# Nanobody design review for a Pseudomonadota acetyltransferase

Target, an acetyltransferase from Pseudomonadota: MWITIAPFVTIMKIVLLNAATFPIYRSGLASLLIDAVTYGASVGYNTHTLSQEEAEGYFHSLRPAIEREALLLWIARDEIGIIGTIQLVLCQKPNGLNRAEIQKLLVHSRSRRTGIGHKLIIAAENTAVQLRRGLIYLDTQSGSSAESFYRAQGYRYVGEIPDYACTPNGNYHPTAIYFKRLFTVVQPHTAIQN

Starting nanobody, numbered sequentially along the chain: QWQLVESGGGLVQAGGSLRLSCTASGFTISNFVMGWYRQTAGNEREWVAWISVSGRTNYADSVKGRFTISRDNAKNTVYLQMNSLKPEDTAVYYCAAEEFEETVDKDNLYWGQGTPVTVSS

The predicted pose of the binder on its target:
Amino acid sequence: MWITIAPFVTIMKIVLLNAATFPIYRSGLASLLIDAVTYGASVGYNTHTLSQEEAEGYFHSLRPAIEREALLLWIARDEIGIIGTIQLVLCQKPNGLNRAEIQKLLVHSRSRRTGIGHKLIIAAENTAVQLRRGLIYLDTQSGSSAESFYRAQGYRYVGEIPDYACTPNGNYHPTAIYFKRLFTVVQPHTAIQN
Amino acid sequence: QWQLVESGGGLVQAGGSLRLSCTASGFTISNFVMGWYRQTAGNEREWVAWISVSGRTNYADSVKGRFTISRDNAKNTVYLQMNSLKPEDTAVYYCAAEEFEETVDKDNLYWGQGTPVTVSS
Repeated sequence: MWITIAPFVTIMKIVLLNAATFPIYRSGLASLLIDAVTYGASVGYNTHTLSQEEAEGYFHSLRPAIEREALLLWIARDEIGIIGTIQLVLCQKPNGLNRAEIQKLLVHSRSRRTGIGHKLIIAAENTAVQLRRGLIYLDTQSGSSAESFYRAQGYRYVGEIPDYACTPNGNYHPTAIYFKRLFTVVQPHTAIQN
Repeated sequence: QWQLVESGGGLVQAGGSLRLSCTASGFTISNFVMGWYRQTAGNEREWVAWISVSGRTNYADSVKGRFTISRDNAKNTVYLQMNSLKPEDTAVYYCAAEEFEETVDKDNLYWGQGTPVTVSS
């Protein structure tokens, strides 16, 4: 008999970035995105090669929305790298201040099956509650392992939109739509008058 | 009073080498993740390298193979060995200490004051 070396408990840190701190981590986020594209994640790219410059450009483009607090971005770090991220897009329409959208949930290939995705989604959901965003929705590639993940987090299937996104192999695939109601937002005058 | 002081910056020709030092006072680095960052004129600060409490390292793609981060806990000092320097490495280099704990919504970095590095073409 031999002993599989138990890994040290990996201490991870989940951080909500702001306009001042986001640039510091942009290159690490770019590396995470390149890892995700390399391992076939459906993240809005249809190429097998995503350069560091292109990936950094994507994250740089998010900065105005981060500055306005219309987009919230978390990272998960271990001691030497960024191992995950999630984005929460806050609807800015006056009739949609109750909702937000999850985008770009990524976990580094070296850190999969460690519970990081769950911790990231919990951080985003807790902030959504604090911001009175009781409805969270998302879409993900139909048939992907992400669907099982979101169902395990309590997200409910709505339906599909066909031919929604092109994958690196050039084929269009449907996207599956999910939602979760964290709480029901009640307008004060509606609650009083009913 | 916690302080980080960087030293070893200066002017060097392309292809040359520099070794930066960062010495802590008021605390010991042994329980801290240490990092080097840099900021070029007109740009935002960017990550360069991290070294864990146990000595594991990681580097930004732009410096991999050329830069080496190391730590000497007995001297309370972290180093950045910079080889094969290029003009685009010109920046103010900052050291930072981070007490790494499992938290949410905190990013507490203790920064040094920086040391300028100029790489002439």

Every structure and effect described here is a computed prediction, and binding has not been measured.

## 1. S52T

S52T, in CDR2, is predicted to destabilize the complex severely. Ser52 rests against target Glu79, and with threonine the nanobody cannot be placed reliably. The added methyl group may crowd a tight site. The starting sequence remains the working design.

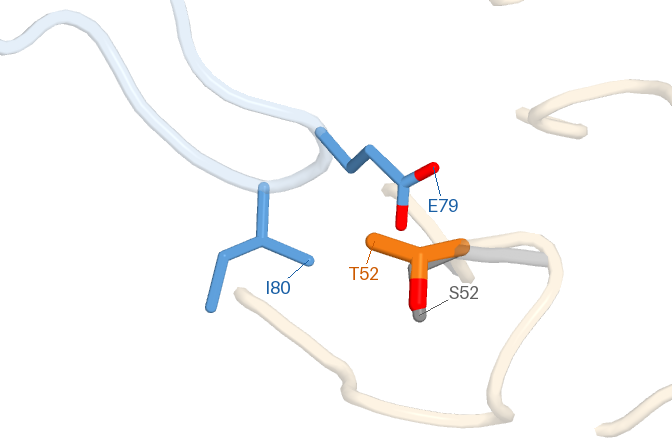
S52T overlaid on the earlier pose, with the old side chain gray, the new one orange, and target Glu79 and Ile80 blue. These views use one predicted model apiece and draw its polar contacts as dashes; only those that persist from model to model count as bonds in the text.

## 2. V53R and F100M

This candidate pairs V53R in CDR2 with F100M in CDR3, and the predicted effect is positive. Val53 only grazes target Glu79, whereas arginine packs against it and adds a salt bridge and a backbone hydrogen bond. Binder Arg56 gives up its own bridge to that glutamate.

Met100 keeps the phenylalanine's contacts with target Lys13, Asp78 and Glu79 but drops Ile11, Met12 and Arg77. Fuller engagement of Glu79 may explain the gain, though neither replacement is tested alone. Both enter the working design.

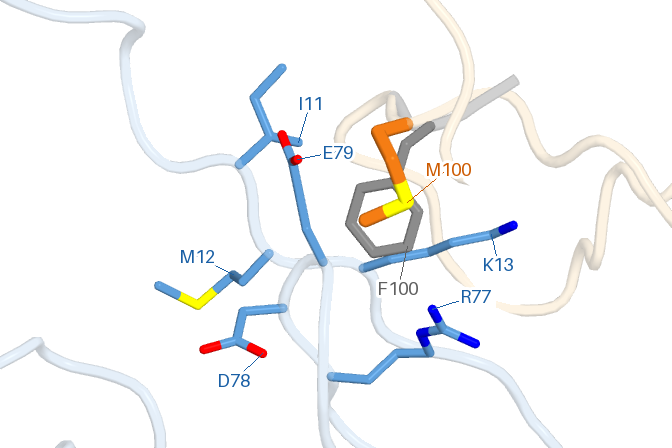
F100M with target Ile11, Met12, Lys13, Arg77, Asp78 and Glu79.

## 3. D105V

Predicted stability is essentially unchanged by D105V in CDR3. Asp105 hydrogen-bonds to target Trp74 and pairs its backbone with Ile14, while valine only brushes Ile14, Val15 and Leu16. Binder Asp107 loses its salt bridge to target Lys13, but binder Glu44 gains one to Arg26, so the changes may cancel. The working design keeps Asp105.

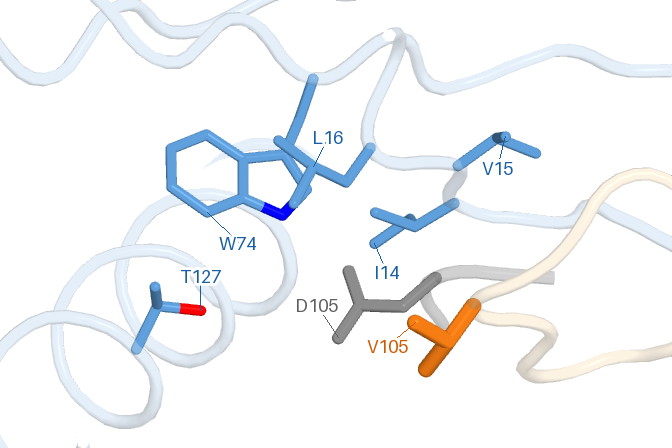
D105V with target Ile14, Val15, Leu16, Trp74 and Thr127.

## 4. E102D

The CDR3 replacement E102D has a strongly negative predicted effect and is set aside. Glu102 forms a salt bridge with target Lys119, and the aspartate candidate has no dependable binding arrangement. Aspartate keeps the charge on a shorter side chain and might favor another loop shape, but the contacts do not establish a cause.

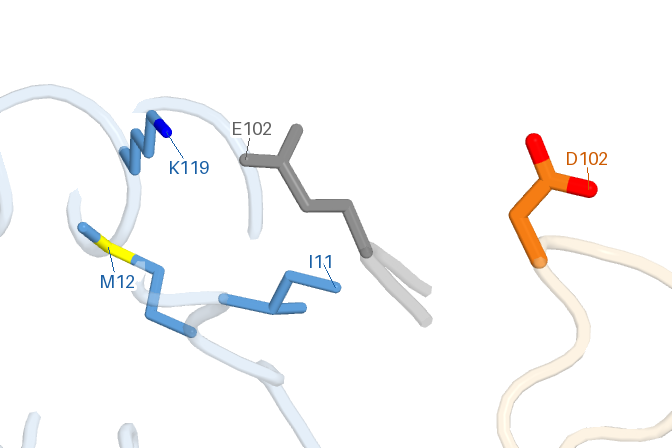
E102D overlaid on the earlier pose, with target Ile11, Met12 and Lys119.

## 5. T103G

T103G, also in CDR3, is predicted to stabilize the complex. Glycine preserves threonine's main-chain hydrogen bond to target Ile14. Binder Lys106 gains a backbone hydrogen bond to target Lys13, although binder Asp107 loses its bridge to that lysine and binder Trp47 stops packing against target Ile24. Glycine's flexibility plausibly helps the loop settle along the target strand. The working design now includes Gly103.

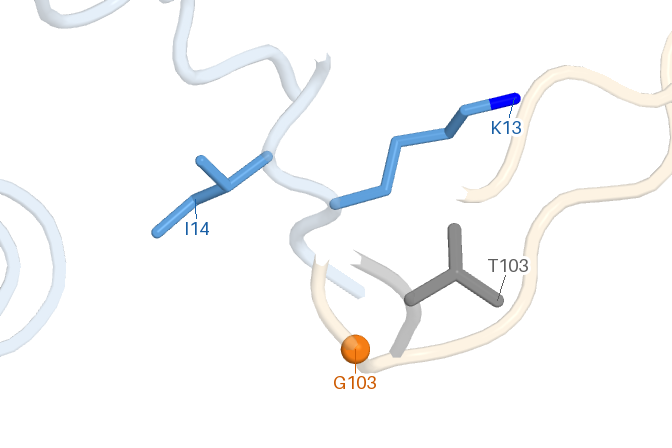
T103G beside target Lys13 and Ile14.

## 6. K106D

Reversing a CDR3 charge with K106D is predicted to destabilize the complex greatly. Lys106 contributes a backbone hydrogen bond to target Lys13, and with aspartate the nanobody's placement becomes uncertain. A backbone contact does not explain this, but another acid between binder Asp105 and Asp107 could disturb the loop through repulsion. Lys106 stays.

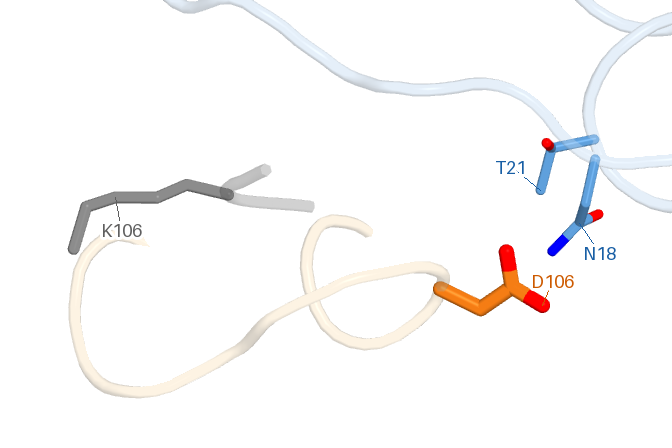
K106D overlaid on the earlier pose, with target Asn18 and Thr21.

## 7. D105V with Gly103 present

D105V returns on the current working design, and its predicted effect is positive. Valine retains aspartate's main-chain bond to target Ile14 and adds packing against Lys13. Binder Gly103 gains a main-chain bond to target Met12, and binder Glu98 and Asp107 pack against target Lys13 and Tyr25, respectively. Backbone bonds from binder Trp47 and Lys106 disappear.

Only T103G separates this from candidate 3, so valine's benefit depends on that neighbor. A more flexible loop may let the strand-favoring valine lie properly against the target. Val105 is carried forward.

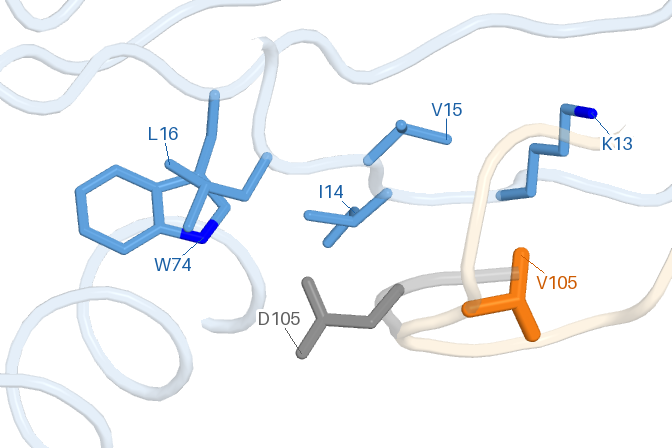
D105V with target Lys13, Ile14, Val15, Leu16 and Trp74.

## 8. N58F

For N58F in CDR2, the predicted effect is negative. Asn58 both packs against target Ile80 and hydrogen-bonds to its backbone, while phenylalanine can only pack. Binder Gly103 also loses its bond to target Met12. New contacts from CDR3 to target Val15, Tyr25 and Ala123 apparently fail to compensate, and Asn58 is retained.

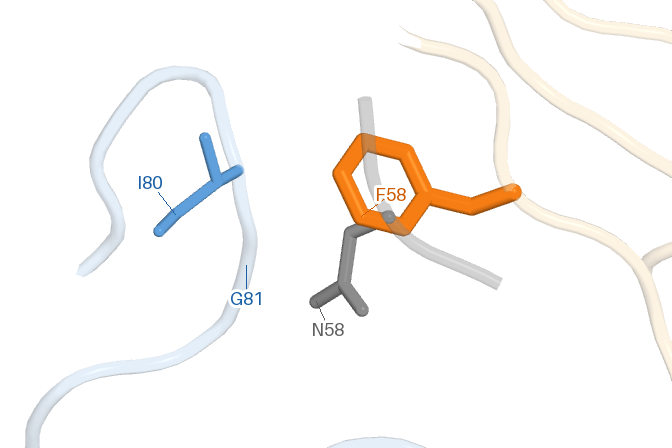
N58F beside target Ile80 and Gly81.

## 9. V33I and S54R

Together, V33I in CDR1 and S54R in CDR2 are predicted to destabilize the complex. Ile33 lies against target Glu79 as valine does. Ser54 skims that glutamate, but arginine finds no lasting partner despite its complementary charge. Binder Arg53 and Asn58 lose packing against target Glu79 and Ile80, respectively, suggesting a disturbed fit around this loop. The cost cannot be assigned to either replacement, and neither is kept.

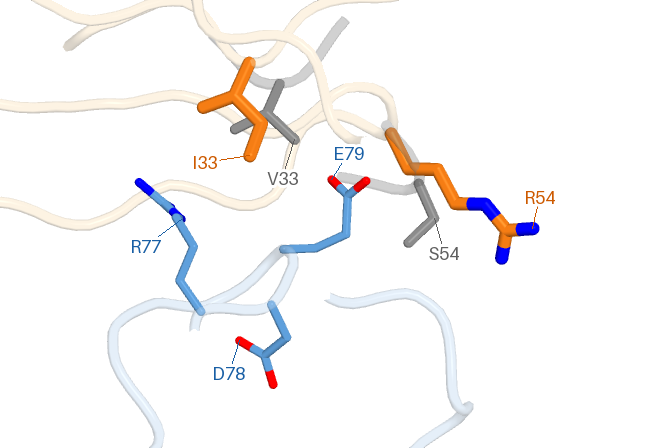
V33I and S54R with target Arg77, Asp78 and Glu79.

## 10. G103E and V105Y

Combining G103E and V105Y in CDR3 gives a strongly negative predicted effect. Gly103 and Val105 supply main-chain bonds to target Met12 and Ile14. Glu103 holds no consistent contact, and Tyr105 only grazes target Ile14, Val15, Leu16 and Ala123. Binder residues 102, 104 and 107 lose contacts too, as though added bulk at one or both positions lifts the loop off the strand. The pair is dropped.

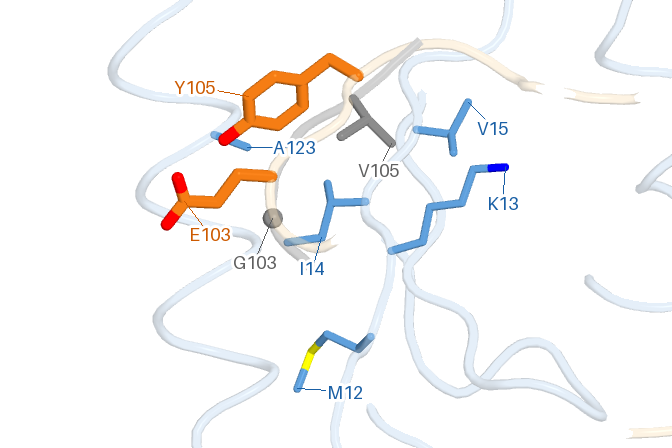
G103E and V105Y with target Met12, Lys13, Ile14, Val15 and Ala123.

## 11. E102W

E102W is predicted to destabilize the complex sharply. Glu102 hydrogen-bonds to the backbone of target Met12 and bridges to Lys119, whereas tryptophan makes only glancing contact with Thr10 and Met12. The large ring may fit this part of CDR3 poorly. The working design is unchanged.

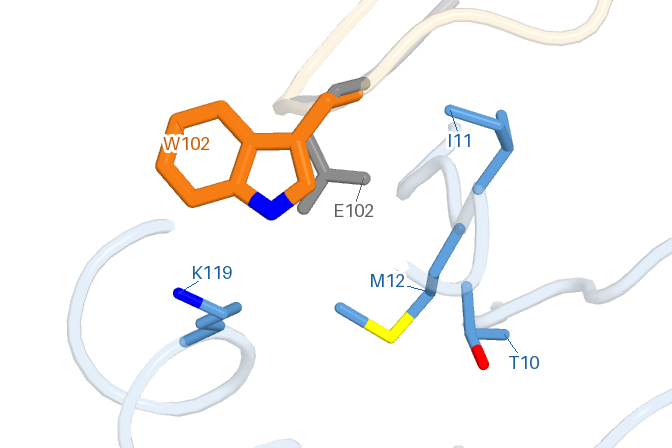
E102W with target Thr10, Ile11, Met12 and Lys119.

## 12. M100L

The predicted effect of M100L in CDR3 is negative. Both side chains touch target Ile11, Lys13, Asp78 and Glu79, so the contacts do not explain the difference. Unbranched methionine, which is retained, may simply fit between them more easily.

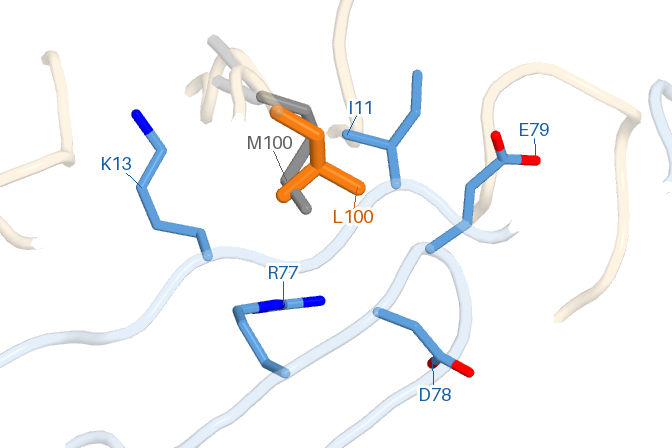
M100L among target Ile11, Lys13, Arg77, Asp78 and Glu79.

## 13. W50N

With W50N in CDR2, the complex is predicted to be heavily destabilized. Trp50 spans target Tyr25, Arg77, Ile80 and Gly81, and no credible docked arrangement emerges with asparagine. A small polar amide probably cannot replace the ring's broad packing surface. Trp50 stays.

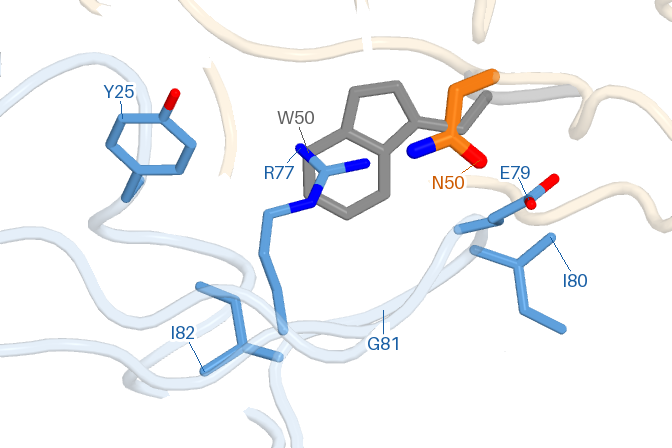
W50N overlaid on the earlier pose, with target Tyr25, Arg77 and Glu79 through Ile82.

## 14. E101V

E101V in CDR3 is predicted to be roughly neutral. Glutamate and valine alike sit at the fringe of target Ile11, Met12 and Lys13, which may explain the tolerance. Binder Trp50 gains packing against target Ile82, while binder Asp107 loses packing against Tyr25. The working design keeps Glu101.

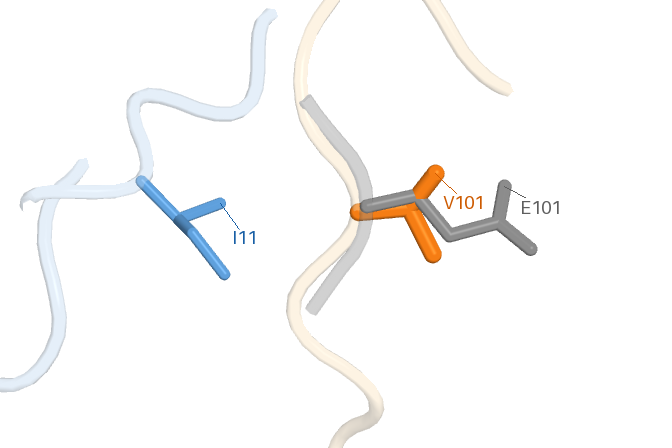
E101V beside target Ile11.

## 15. V33Y

A large destabilization is predicted for V33Y in CDR1. Val33 sits against target Glu79, and the tyrosine candidate cannot be positioned with confidence. The ring is probably too large for the space beside this target loop, and valine remains.

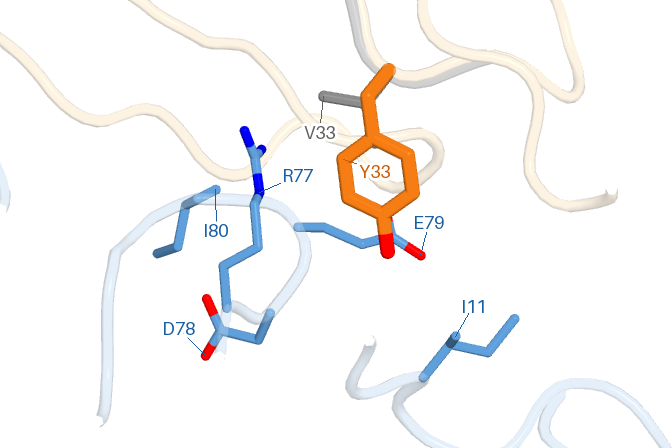
V33Y overlaid on the earlier pose, with target Ile11 and Arg77 through Ile80.

## 16. E102P

E102P leaves predicted stability about the same and is not adopted. Proline gives up glutamate's hydrogen bond to target Met12 and salt bridge to Lys119, making only faint contact with Ile11 and Met12. Losing those bonds therefore cannot by itself explain the aspartate and tryptophan results. Loop shape may matter more, with proline's rigidity perhaps offsetting the missing contacts.

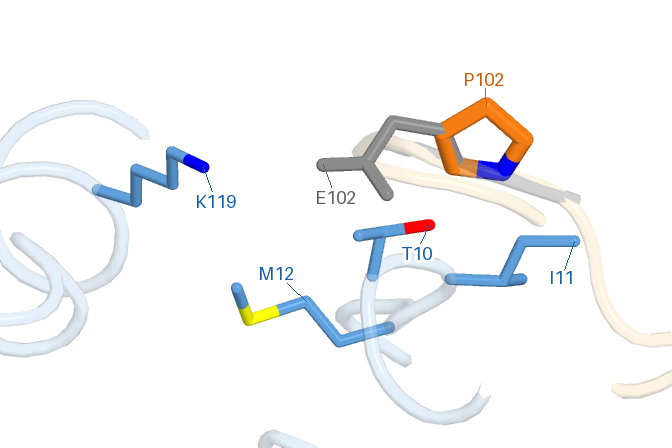
E102P with target Thr10, Ile11, Met12 and Lys119.

## The resulting design

The best design in the series is candidate 7, carrying V53R, F100M, T103G and D105V. Its complex is predicted to be far more stable than the starting one, and its interface is modelled with confidence.

Final sequence: QWQLVESGGGLVQAGGSLRLSCTASGFTISNFVMGWYRQTAGNEREWVAWISRSGRTNYADSVKGRFTISRDNAKNTVYLQMNSLKPEDTAVYYCAAEEMEEGVVKDNLYWGQGTPVTVSS

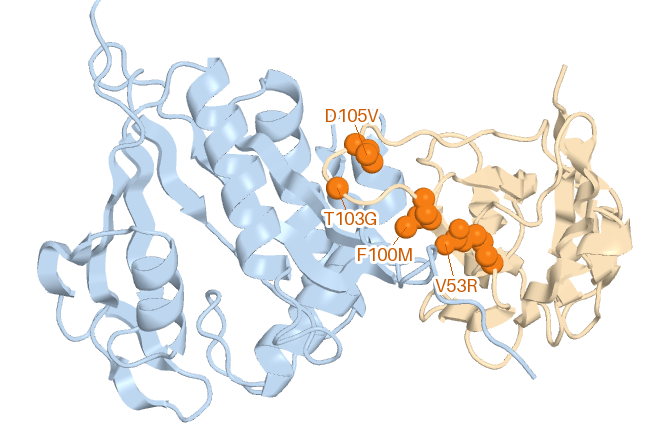
The whole final complex, with the target pale blue, the binder pale orange and side chains that differ from the start as orange spheres.

## What this target wants from a binder

Around the target's Glu79 and Ile80 loop, the predictions favor small binder residues at 33 and 52, a broad aromatic at 50 and a hydrogen-bonding amide at 58. Arg53, which pairs with Glu79, is favored in combination with a flexible Met100.

Along target Met12 to Val15, they favor close backbone pairing by CDR3, with Gly103 and, once that glycine is present, Val105. Binder Glu98 and Asp107 supply acidic partners for target Lys13. In the modelled framework contacts, Tyr37 and Trp111 cover target Ile24, and Glu44 bridges to target Arg26 and Arg63, although none of these acids or framework aromatics is varied here.

The predictions argue against tyrosine at 33, asparagine at 50, threonine at 52, phenylalanine at 58, leucine at 100 and aspartate at 106. They also disfavor pairing Ile33 with Arg54, or Glu103 with Tyr105. Position 101 tolerates valine, while 102 accepts glutamate or proline but neither aspartate nor tryptophan, so chemical similarity alone is a poor guide there.